Substitutions in a minibinder against a Panacea domain protein

The binder covers a surface of helices and loops on the antitoxin SocA-like Panacea domain-containing protein from Mycoplasmatota. This patch offers three tryptophans, a histidine, a few charged side chains and a loop bearing phenylalanine and proline.

The target sequence, which may be one domain of the protein, is: MIMYKKYSYKDISDWFLAKESMTHKKLQKLTYYAEAWSWALLKHGILNDTAFQAWIHGPVSPELWEVYKNYGWNDIPKKDLRNDYLFDEKTLDVLDAVWTTYGQKSGYELECLSHSEDPWKKARNGLLEFQPSNNVINSEDMKIYYISIYNGD

The starting design, an 82-residue minibinder, is: SKEELELYKKLREKLFEAIKEGNFEKYKEEMKKIKEEVEKTNIDEKVKKLVKYAVEANTPRKFFWTLDDAVDLLTRIIKELE

Here is the predicted structure of the unmutated complex.
Amino acid sequence: MIMYKKYSYKDISDWFLAKESMTHKKLQKLTYYAEAWSWALLKHGILNDTAFQAWIHGPVSPELWEVYKNYGWNDIPKKDLRNDYLFDEKTLDVLDAVWTTYGQKSGYELECLSHSEDPWKKARNGLLEFQPSNNVINSEDMKIYYISIYNGD
Amino acid sequence: SKEELELYKKLREKLFEAIKEGNFEKYKEEMKKIKEEVEKTNIDEKVKKLVKYAVEANTPRKFFWTLDDAVDLLTRIIKELE
Repeated sequence: MIMYKKYSYKDISDWFLAKESMTHKKLQKLTYYAEAWSWALLKHGILNDTAFQAWIHGPVSPELWEVYKNYGWNDIPKKDLRNDYLFDEKTLDVLDAVWTTYGQKSGYELECLSHSEDPWKKARNGLLEFQPSNNVINSEDMKIYYISIYNGD
Repeated sequence: SKEELELYKKLREKLFEAIKEGNFEKYKEEMKKIKEEVEKTNIDEKVKKLVKYAVEANTPRKFFWTLDDAVDLLTRIIKELE
């Protein structure tokens, strides 16, 4: 049986915060895309302590939200020390690809992008635009959708 | 308008204070009063709906994430009016 190394949402999100300061909303989306692209590229997830839910403003880890909810619309400070040493090479490749692809987008741009993508839309399951939801975004939907984007580019 | 902008800013601050303090019982009661106040205004209907959903929330997590959604929407409205 193959045992895949997985990481805490804190370690993954800290990797992004070591790149630059950012809003909580942007951090959530980058962390989501790291998990989603891990399903597409590695065929497994990389997070061991959270699942993303289909909130009104896109995918959200409730555990990560609890950590940073007190920042509101303010930027979370950049982390001074990199934590690359925690991750295996395949995971770092995914994180780097996510940063390269999405790192220049705002949290709002990433929210809008996630609203157009099947994993979030399917988890909403016909709910109204502002109807709150804690529906979990399905990892198989992530795998299928982001593989399709990867192959179509 | 200046008056409309200040109303949105004050509402956002009230909701954010609730999130920061994290006291469900206290702010659940205060949110009922806030709902009554906003219903008397001409503010954005999506904001009114989120306040209503927060009042209807029956768990602390659902309550506070609904407030967070409202704060995000208010932030966008404020940026558009500034």

Binder helix 1 lies against target K69 through W73, and helix 3 meets the target loop at F130 through P132. Helix 4 runs across target W55, H57, W65 and W73 and forms salt bridges with target K25 and E111. Both chains start with a tryptophan at position 65.

All structures and binding effects here are computed from a model's assessment of the interface, not measured. Each trial makes one substitution in the current lead, the highest-ranked design so far.

What does K20->H in helix 1 do? The variant ranks lower than the starting design. Lysine only grazes target N70, and with histidine the binder cannot be placed reliably on the target. So faint a contact does not explain the drop.

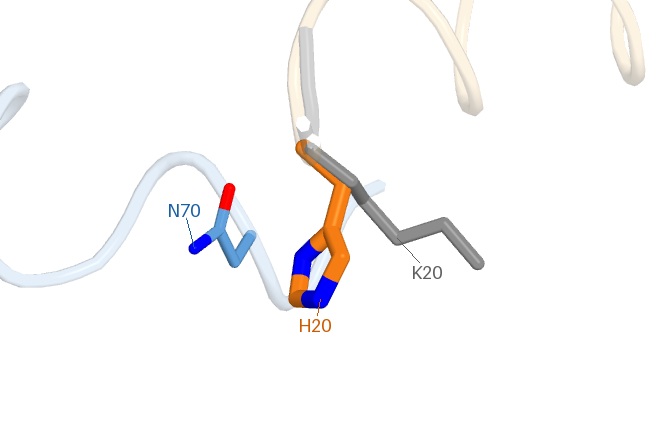
K20->H beside target N70, with the old side chain in gray, the new one in orange and the target in blue. Only one of the repeated predictions is pictured each time, with dashes for its possible hydrogen bonds; the text follows the consensus of the predictions, so the two can differ.

How does R12->V, also in helix 1, fare? It is expected to give a weaker binder. Arginine rests against target W73, while the valine variant has no dependable modelled position. A short, branched side chain may be unable to reach the tryptophan ring.

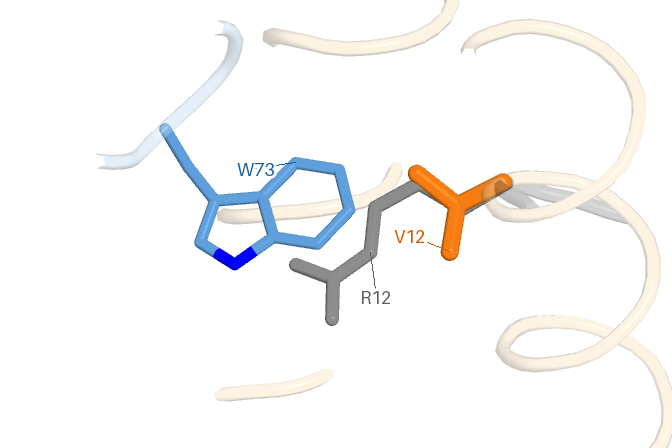
R12->V laid onto the earlier pose, with target W73.

What follows from F16->T in the same helix? The design ranks lower. Phenylalanine covers target N70, Y71, G72 and W73, and with threonine the arrangement of the complex becomes uncertain. A small polar group probably cannot replace the broad face of the ring.

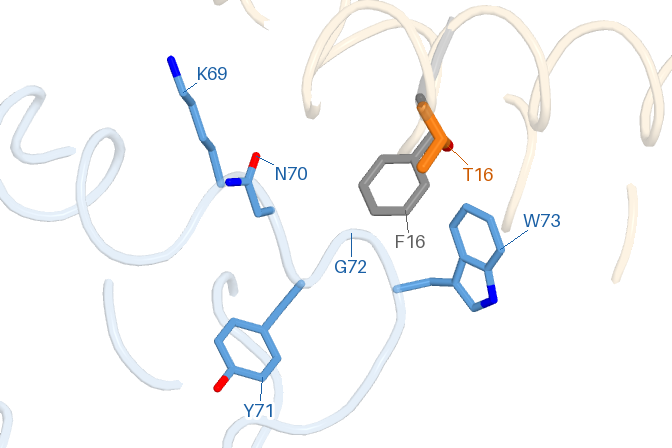
F16->T laid onto the earlier pose, with target K69 through W73.

Where does R12->Y rank? It falls below the current lead. Arginine's contact with target W73 has no clear successor, because the variant cannot be docked with confidence. An aromatic ring might seem a natural partner for tryptophan, but it apparently does not stand in for this flexible, charged side chain.

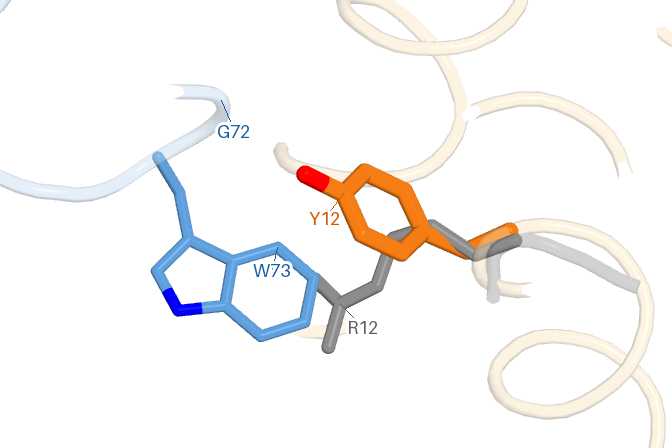
R12->Y with target G72 and W73.

What is the effect of D69->L in helix 4? A weaker binder is predicted. Aspartate sits against target I56 and H57, with a hydrogen bond from its backbone to the histidine. The leucine variant's placement is unreliable, so a preference for a polar side chain here is only an inference.

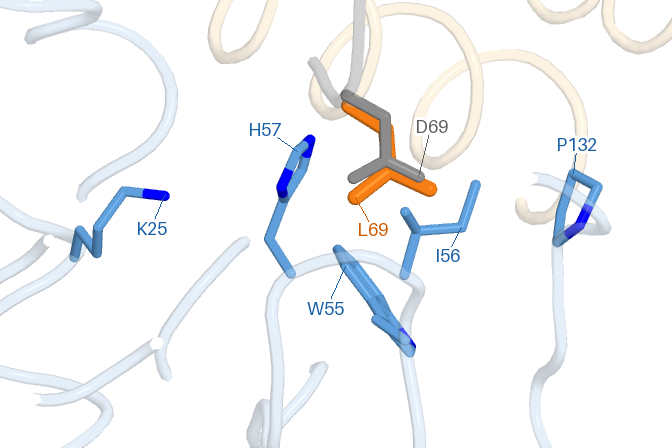
D69->L among target K25, W55, I56, H57 and P132.

How does F16->I compare? It ranks lower, and the starting design remains the current lead. No trustworthy complex shows what becomes of phenylalanine's contacts with target N70 through W73. Since isoleucine is also hydrophobic, the ring's size and flat shape probably matter.

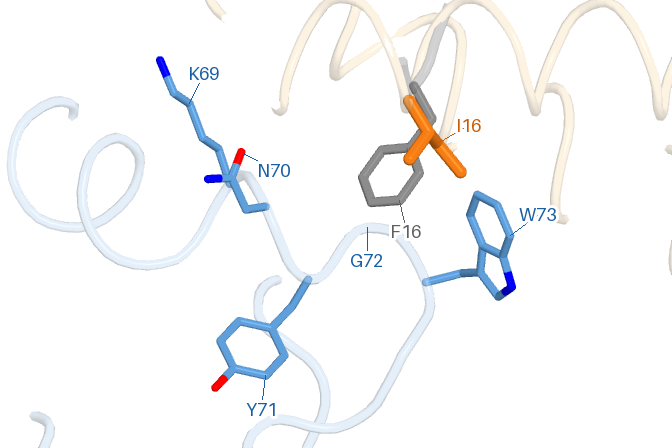
F16->I laid onto the earlier pose, with target K69 through W73.

What happens with W65->P in binder helix 4? The variant ranks far higher and becomes the current lead. The binder's tryptophan touches target W55, W65 and N134, whereas proline keeps only W55. Elsewhere, binder I19 gains target W65, binder L50 gains target F130, and the backbone of binder R61 forms a hydrogen bond to target N134. In exchange, binder F16 leaves target Y71, and target H57 loses hydrogen bonds from binder R76 and the binder D69 backbone.

Proline often disrupts helices, though it is tolerated near their beginnings. Here, removing a bulky ring plausibly lets the whole binder settle into a better fit, even though the position itself touches less of the target.

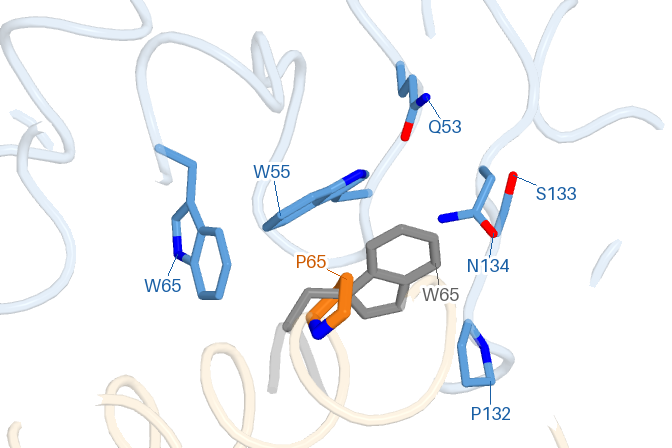
Binder W65->P with target Q53, W55, W65 and P132 through N134.

What does R12->A do to this proline-bearing design? It is expected to make a much weaker binder. Arginine lies on target W73, and without it the binder finds no convincing placement. Alanine's methyl group is presumably too short to cover the ring.

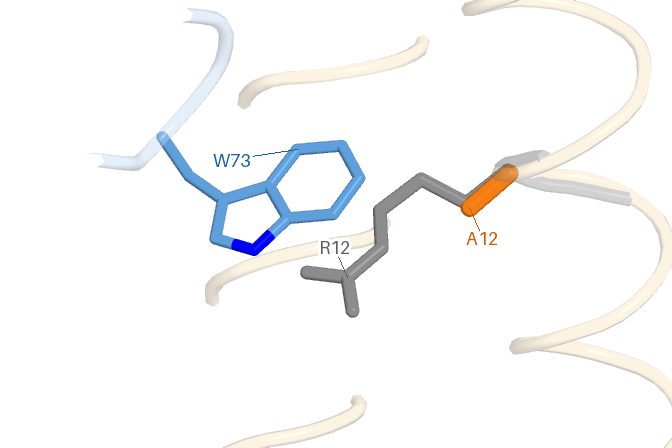
R12->A laid onto the earlier pose, with target W73.

How does K62->M in helix 4 turn out? It ranks higher and is carried forward with binder P65. Lysine merely brushes target N134, while methionine settles against target P132 and S133. A flexible, uncharged side chain likely suits the nonpolar proline ring in this loop.

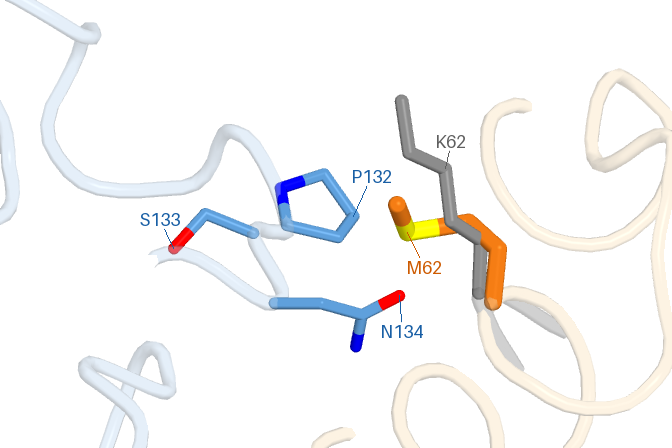
K62->M beside target P132, S133 and N134.

What comes of R12->K? The design ranks far lower. Lysine keeps the positive charge but holds no lasting contact with target W73 or any other target residue, and a new contact between binder M62 and target N134 does not compensate. Taken with valine, tyrosine and alanine, this suggests that arginine's flat, charged guanidinium group on a long linker is what suits the tryptophan.

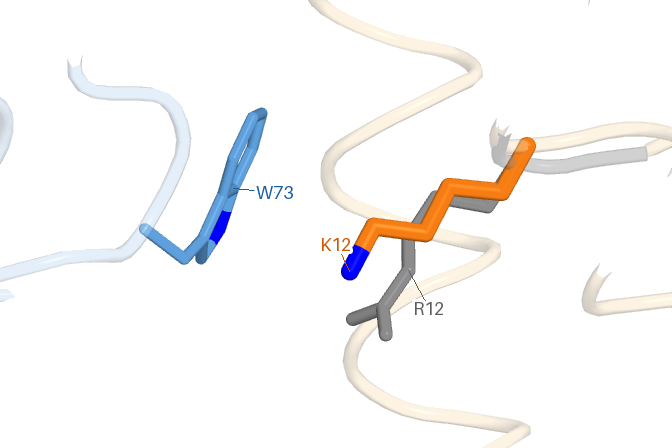
R12->K next to target W73.

How does the binder respond to L50->P in helix 3? Much weaker binding is expected. Leucine leans on target F130, whereas proline makes no consistent contact. Binder K46 also loses target F130, and binder R61 loses its backbone hydrogen bond to target N134. Proline lacks the amide hydrogen that helical bonding requires, so it may distort helix 3 and loosen the hold on this loop.

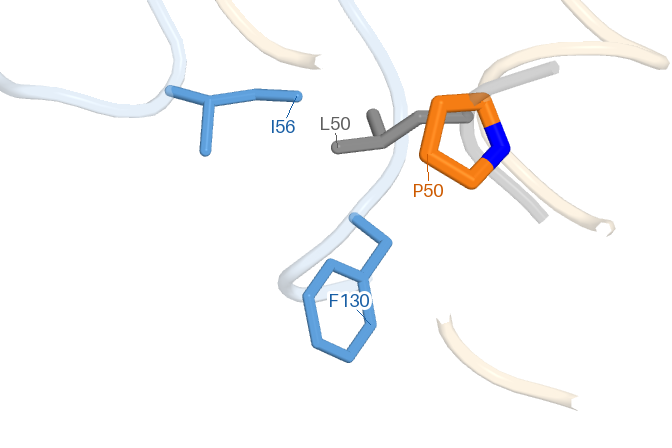
L50->P with target I56 and F130.

Where does I19->L in helix 1 place the design? It ranks lower. Isoleucine fits against target W65 and K69, but leucine only skims these and target N70. Binder P65 gains contact with target W65, while binder D68 loses contact with target W55. The two side chains are isomers, so the position of the branch probably decides the fit.

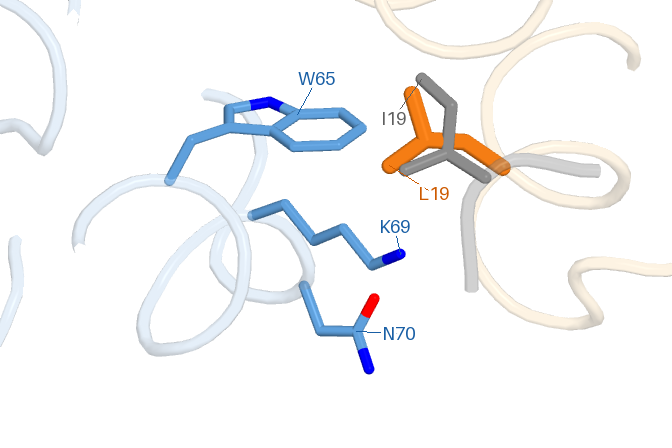
I19->L with target W65, K69 and N70.

What does T75->L in helix 4 bring? The variant is expected to be a far weaker binder. Threonine sits against target W73, and the leucine complex cannot be modelled with confidence. Binder R12, F16 and V71 also surround that tryptophan, which may leave too little room for a larger residue.

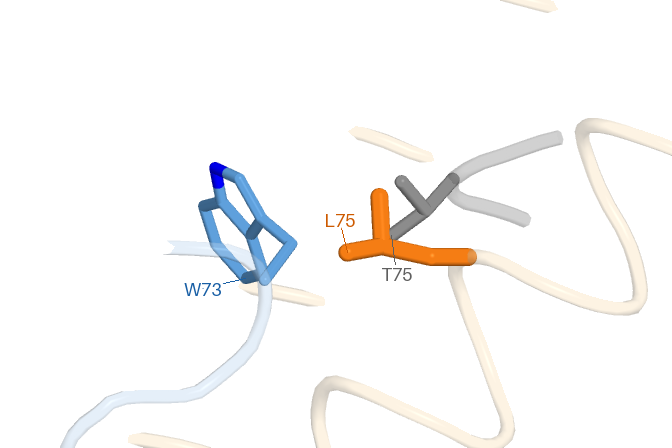
T75->L laid onto the earlier pose, with target W73.

How does P65->Y compare with the current lead? It ranks far lower. Where proline touches only target W55, tyrosine also reaches target W65 and N134, just as the original tryptophan does. Binder M62 gains target N134, but the backbone hydrogen bond from binder R61 to that residue disappears. Both aromatic versions lack this bond, which supports the idea that bulk here keeps the binder from seating well.

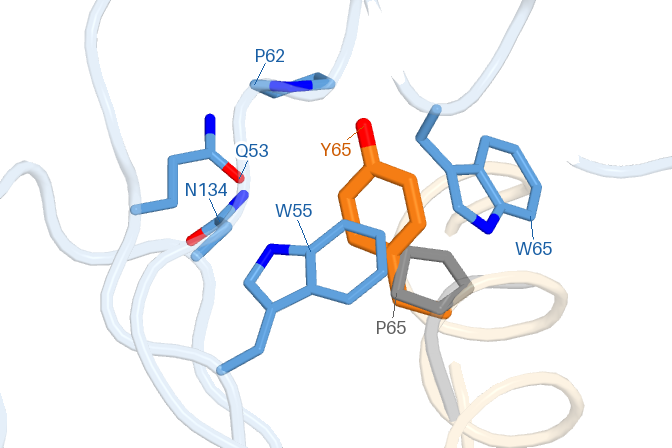
P65->Y among target Q53, W55, P62, W65 and N134.

What does F16->I do now that the binder carries P65 and M62? The prediction is a much weaker binder. Phenylalanine here covers target N70, G72 and W73, and isoleucine again leaves the binder's position unresolved. The preference for the ring thus holds in both backgrounds.

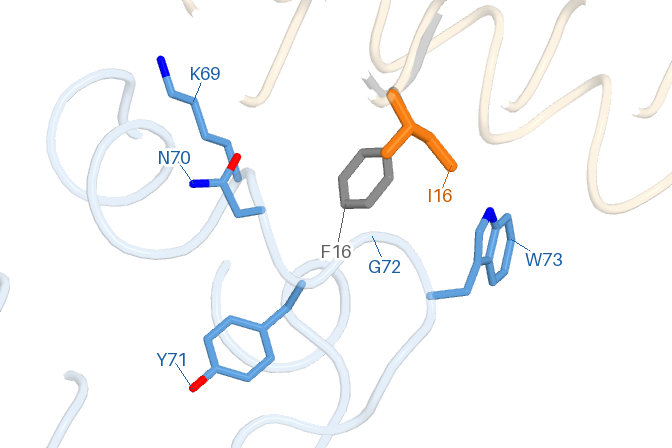
F16->I with target K69 through W73.

What is the result of D69->E? The design ranks higher and becomes the current lead. Aspartate touches target I56 and H57 and hydrogen-bonds to the histidine. Glutamate keeps these interactions, reaches target W55 and adds hydrogen bonds to the backbone of target I56 and H57, while binder D68 gives up target W55. The extra methylene probably brings the carboxylate within reach of the loop's backbone amides.

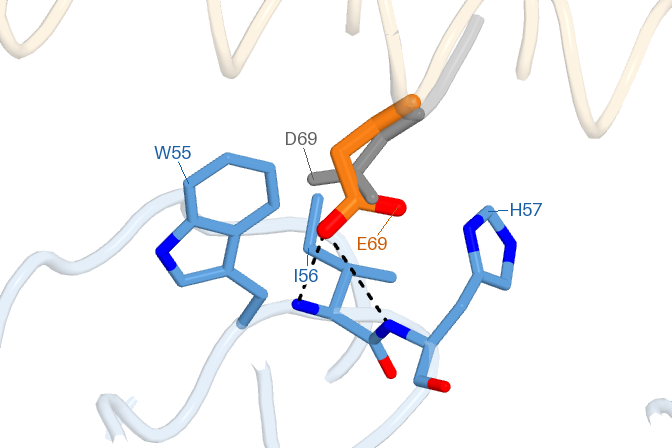
D69->E beside target W55, I56 and H57.

How does E69->W fare? It is expected to bind far more weakly. Tryptophan still touches target I56 and H57, hydrogen-bonds to the histidine and reaches target F130. However, glutamate's bonds to the target backbone and its contact with target W55 are gone. Binder D72 also loses its hydrogen bond to target H57, and binder R76 its salt bridge to target E111. The large ring appears to upset a polar network that the added packing cannot replace.

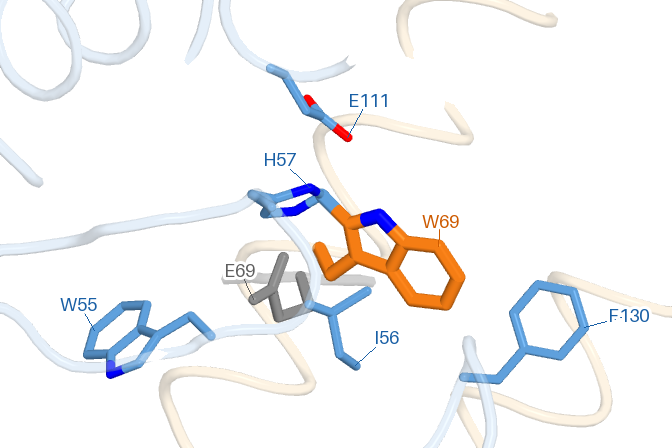
E69->W with target W55, I56, H57, E111 and F130.

What happens with K46->F in helix 3? The ranking is about the same, and the current lead keeps lysine. Either side chain rests on target F130, and the variant loses the contact between binder I19 and target W65. Lysine's hydrocarbon stem may already supply the packing this spot can use.

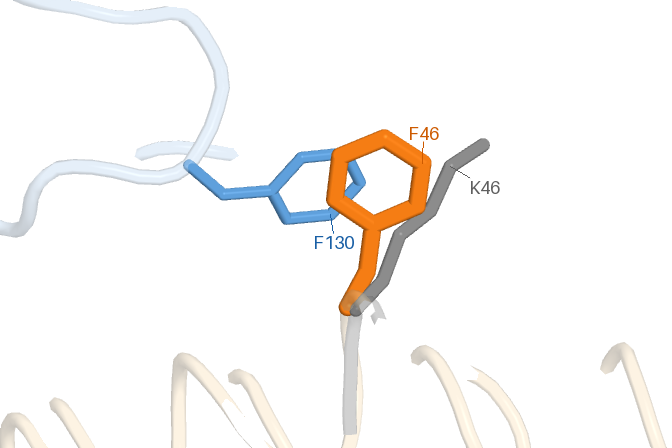
K46->F next to target F130.

Where does Y53->F in helix 3 rank? It comes out roughly level, so tyrosine stays. Both rings lie against target Q131 and P132, and in the variant binder F16 regains target Y71. The tyrosine hydroxyl seems to contribute little.

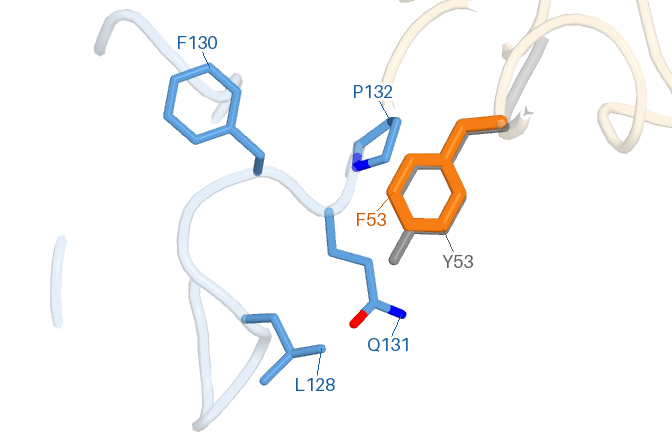
Y53->F with target L128, F130, Q131 and P132.

The best design overall carries K62->M/W65->P/D69->E. It ranks far higher than the start, and its interface is predicted with confidence.

Its sequence is: SKEELELYKKLREKLFEAIKEGNFEKYKEEMKKIKEEVEKTNIDEKVKKLVKYAVEANTPRMFFPTLDEAVDLLTRIIKELE

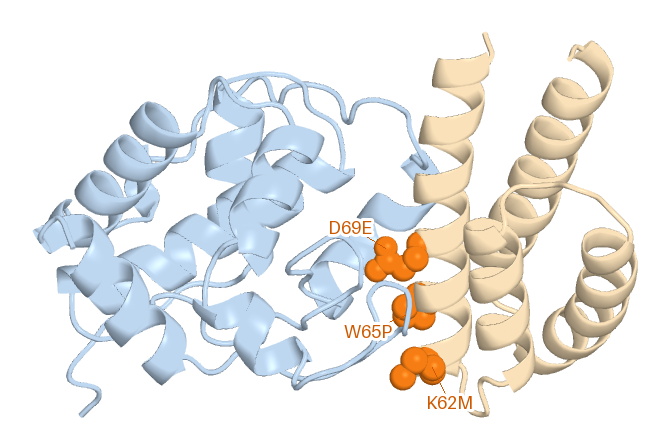
The final complex, with the target in pale blue, the binder in pale orange and the side chains that differ from the start as orange spheres.

Around target W73, the predictions favor closely matched shapes: arginine at binder position 12, phenylalanine at 16 and a compact threonine at 75. Isoleucine at binder position 19 suits target W65 and K69. Matching charge or hydrophobicity is not enough here, since even R12->K and I19->L rank lower.

Along binder helix 4, they favor a small proline at 65 against target W55, methionine at 62 against target P132 and S133, and glutamate at 69 to reach the backbone of target I56 and H57. The best model also keeps the backbone hydrogen bond from binder R61 to target N134, and salt bridges from binder D72 and R76 to target K25 and E111, respectively, although no trial varies those binder residues.

In binder helix 3, the predictions accept lysine or phenylalanine at 46 and tyrosine or phenylalanine at 53, with leucine at 50 against target F130. The binder changes they argue against most are proline at 50, large aromatic residues at 65 or 69, leucine at 75, and giving up R12 or F16.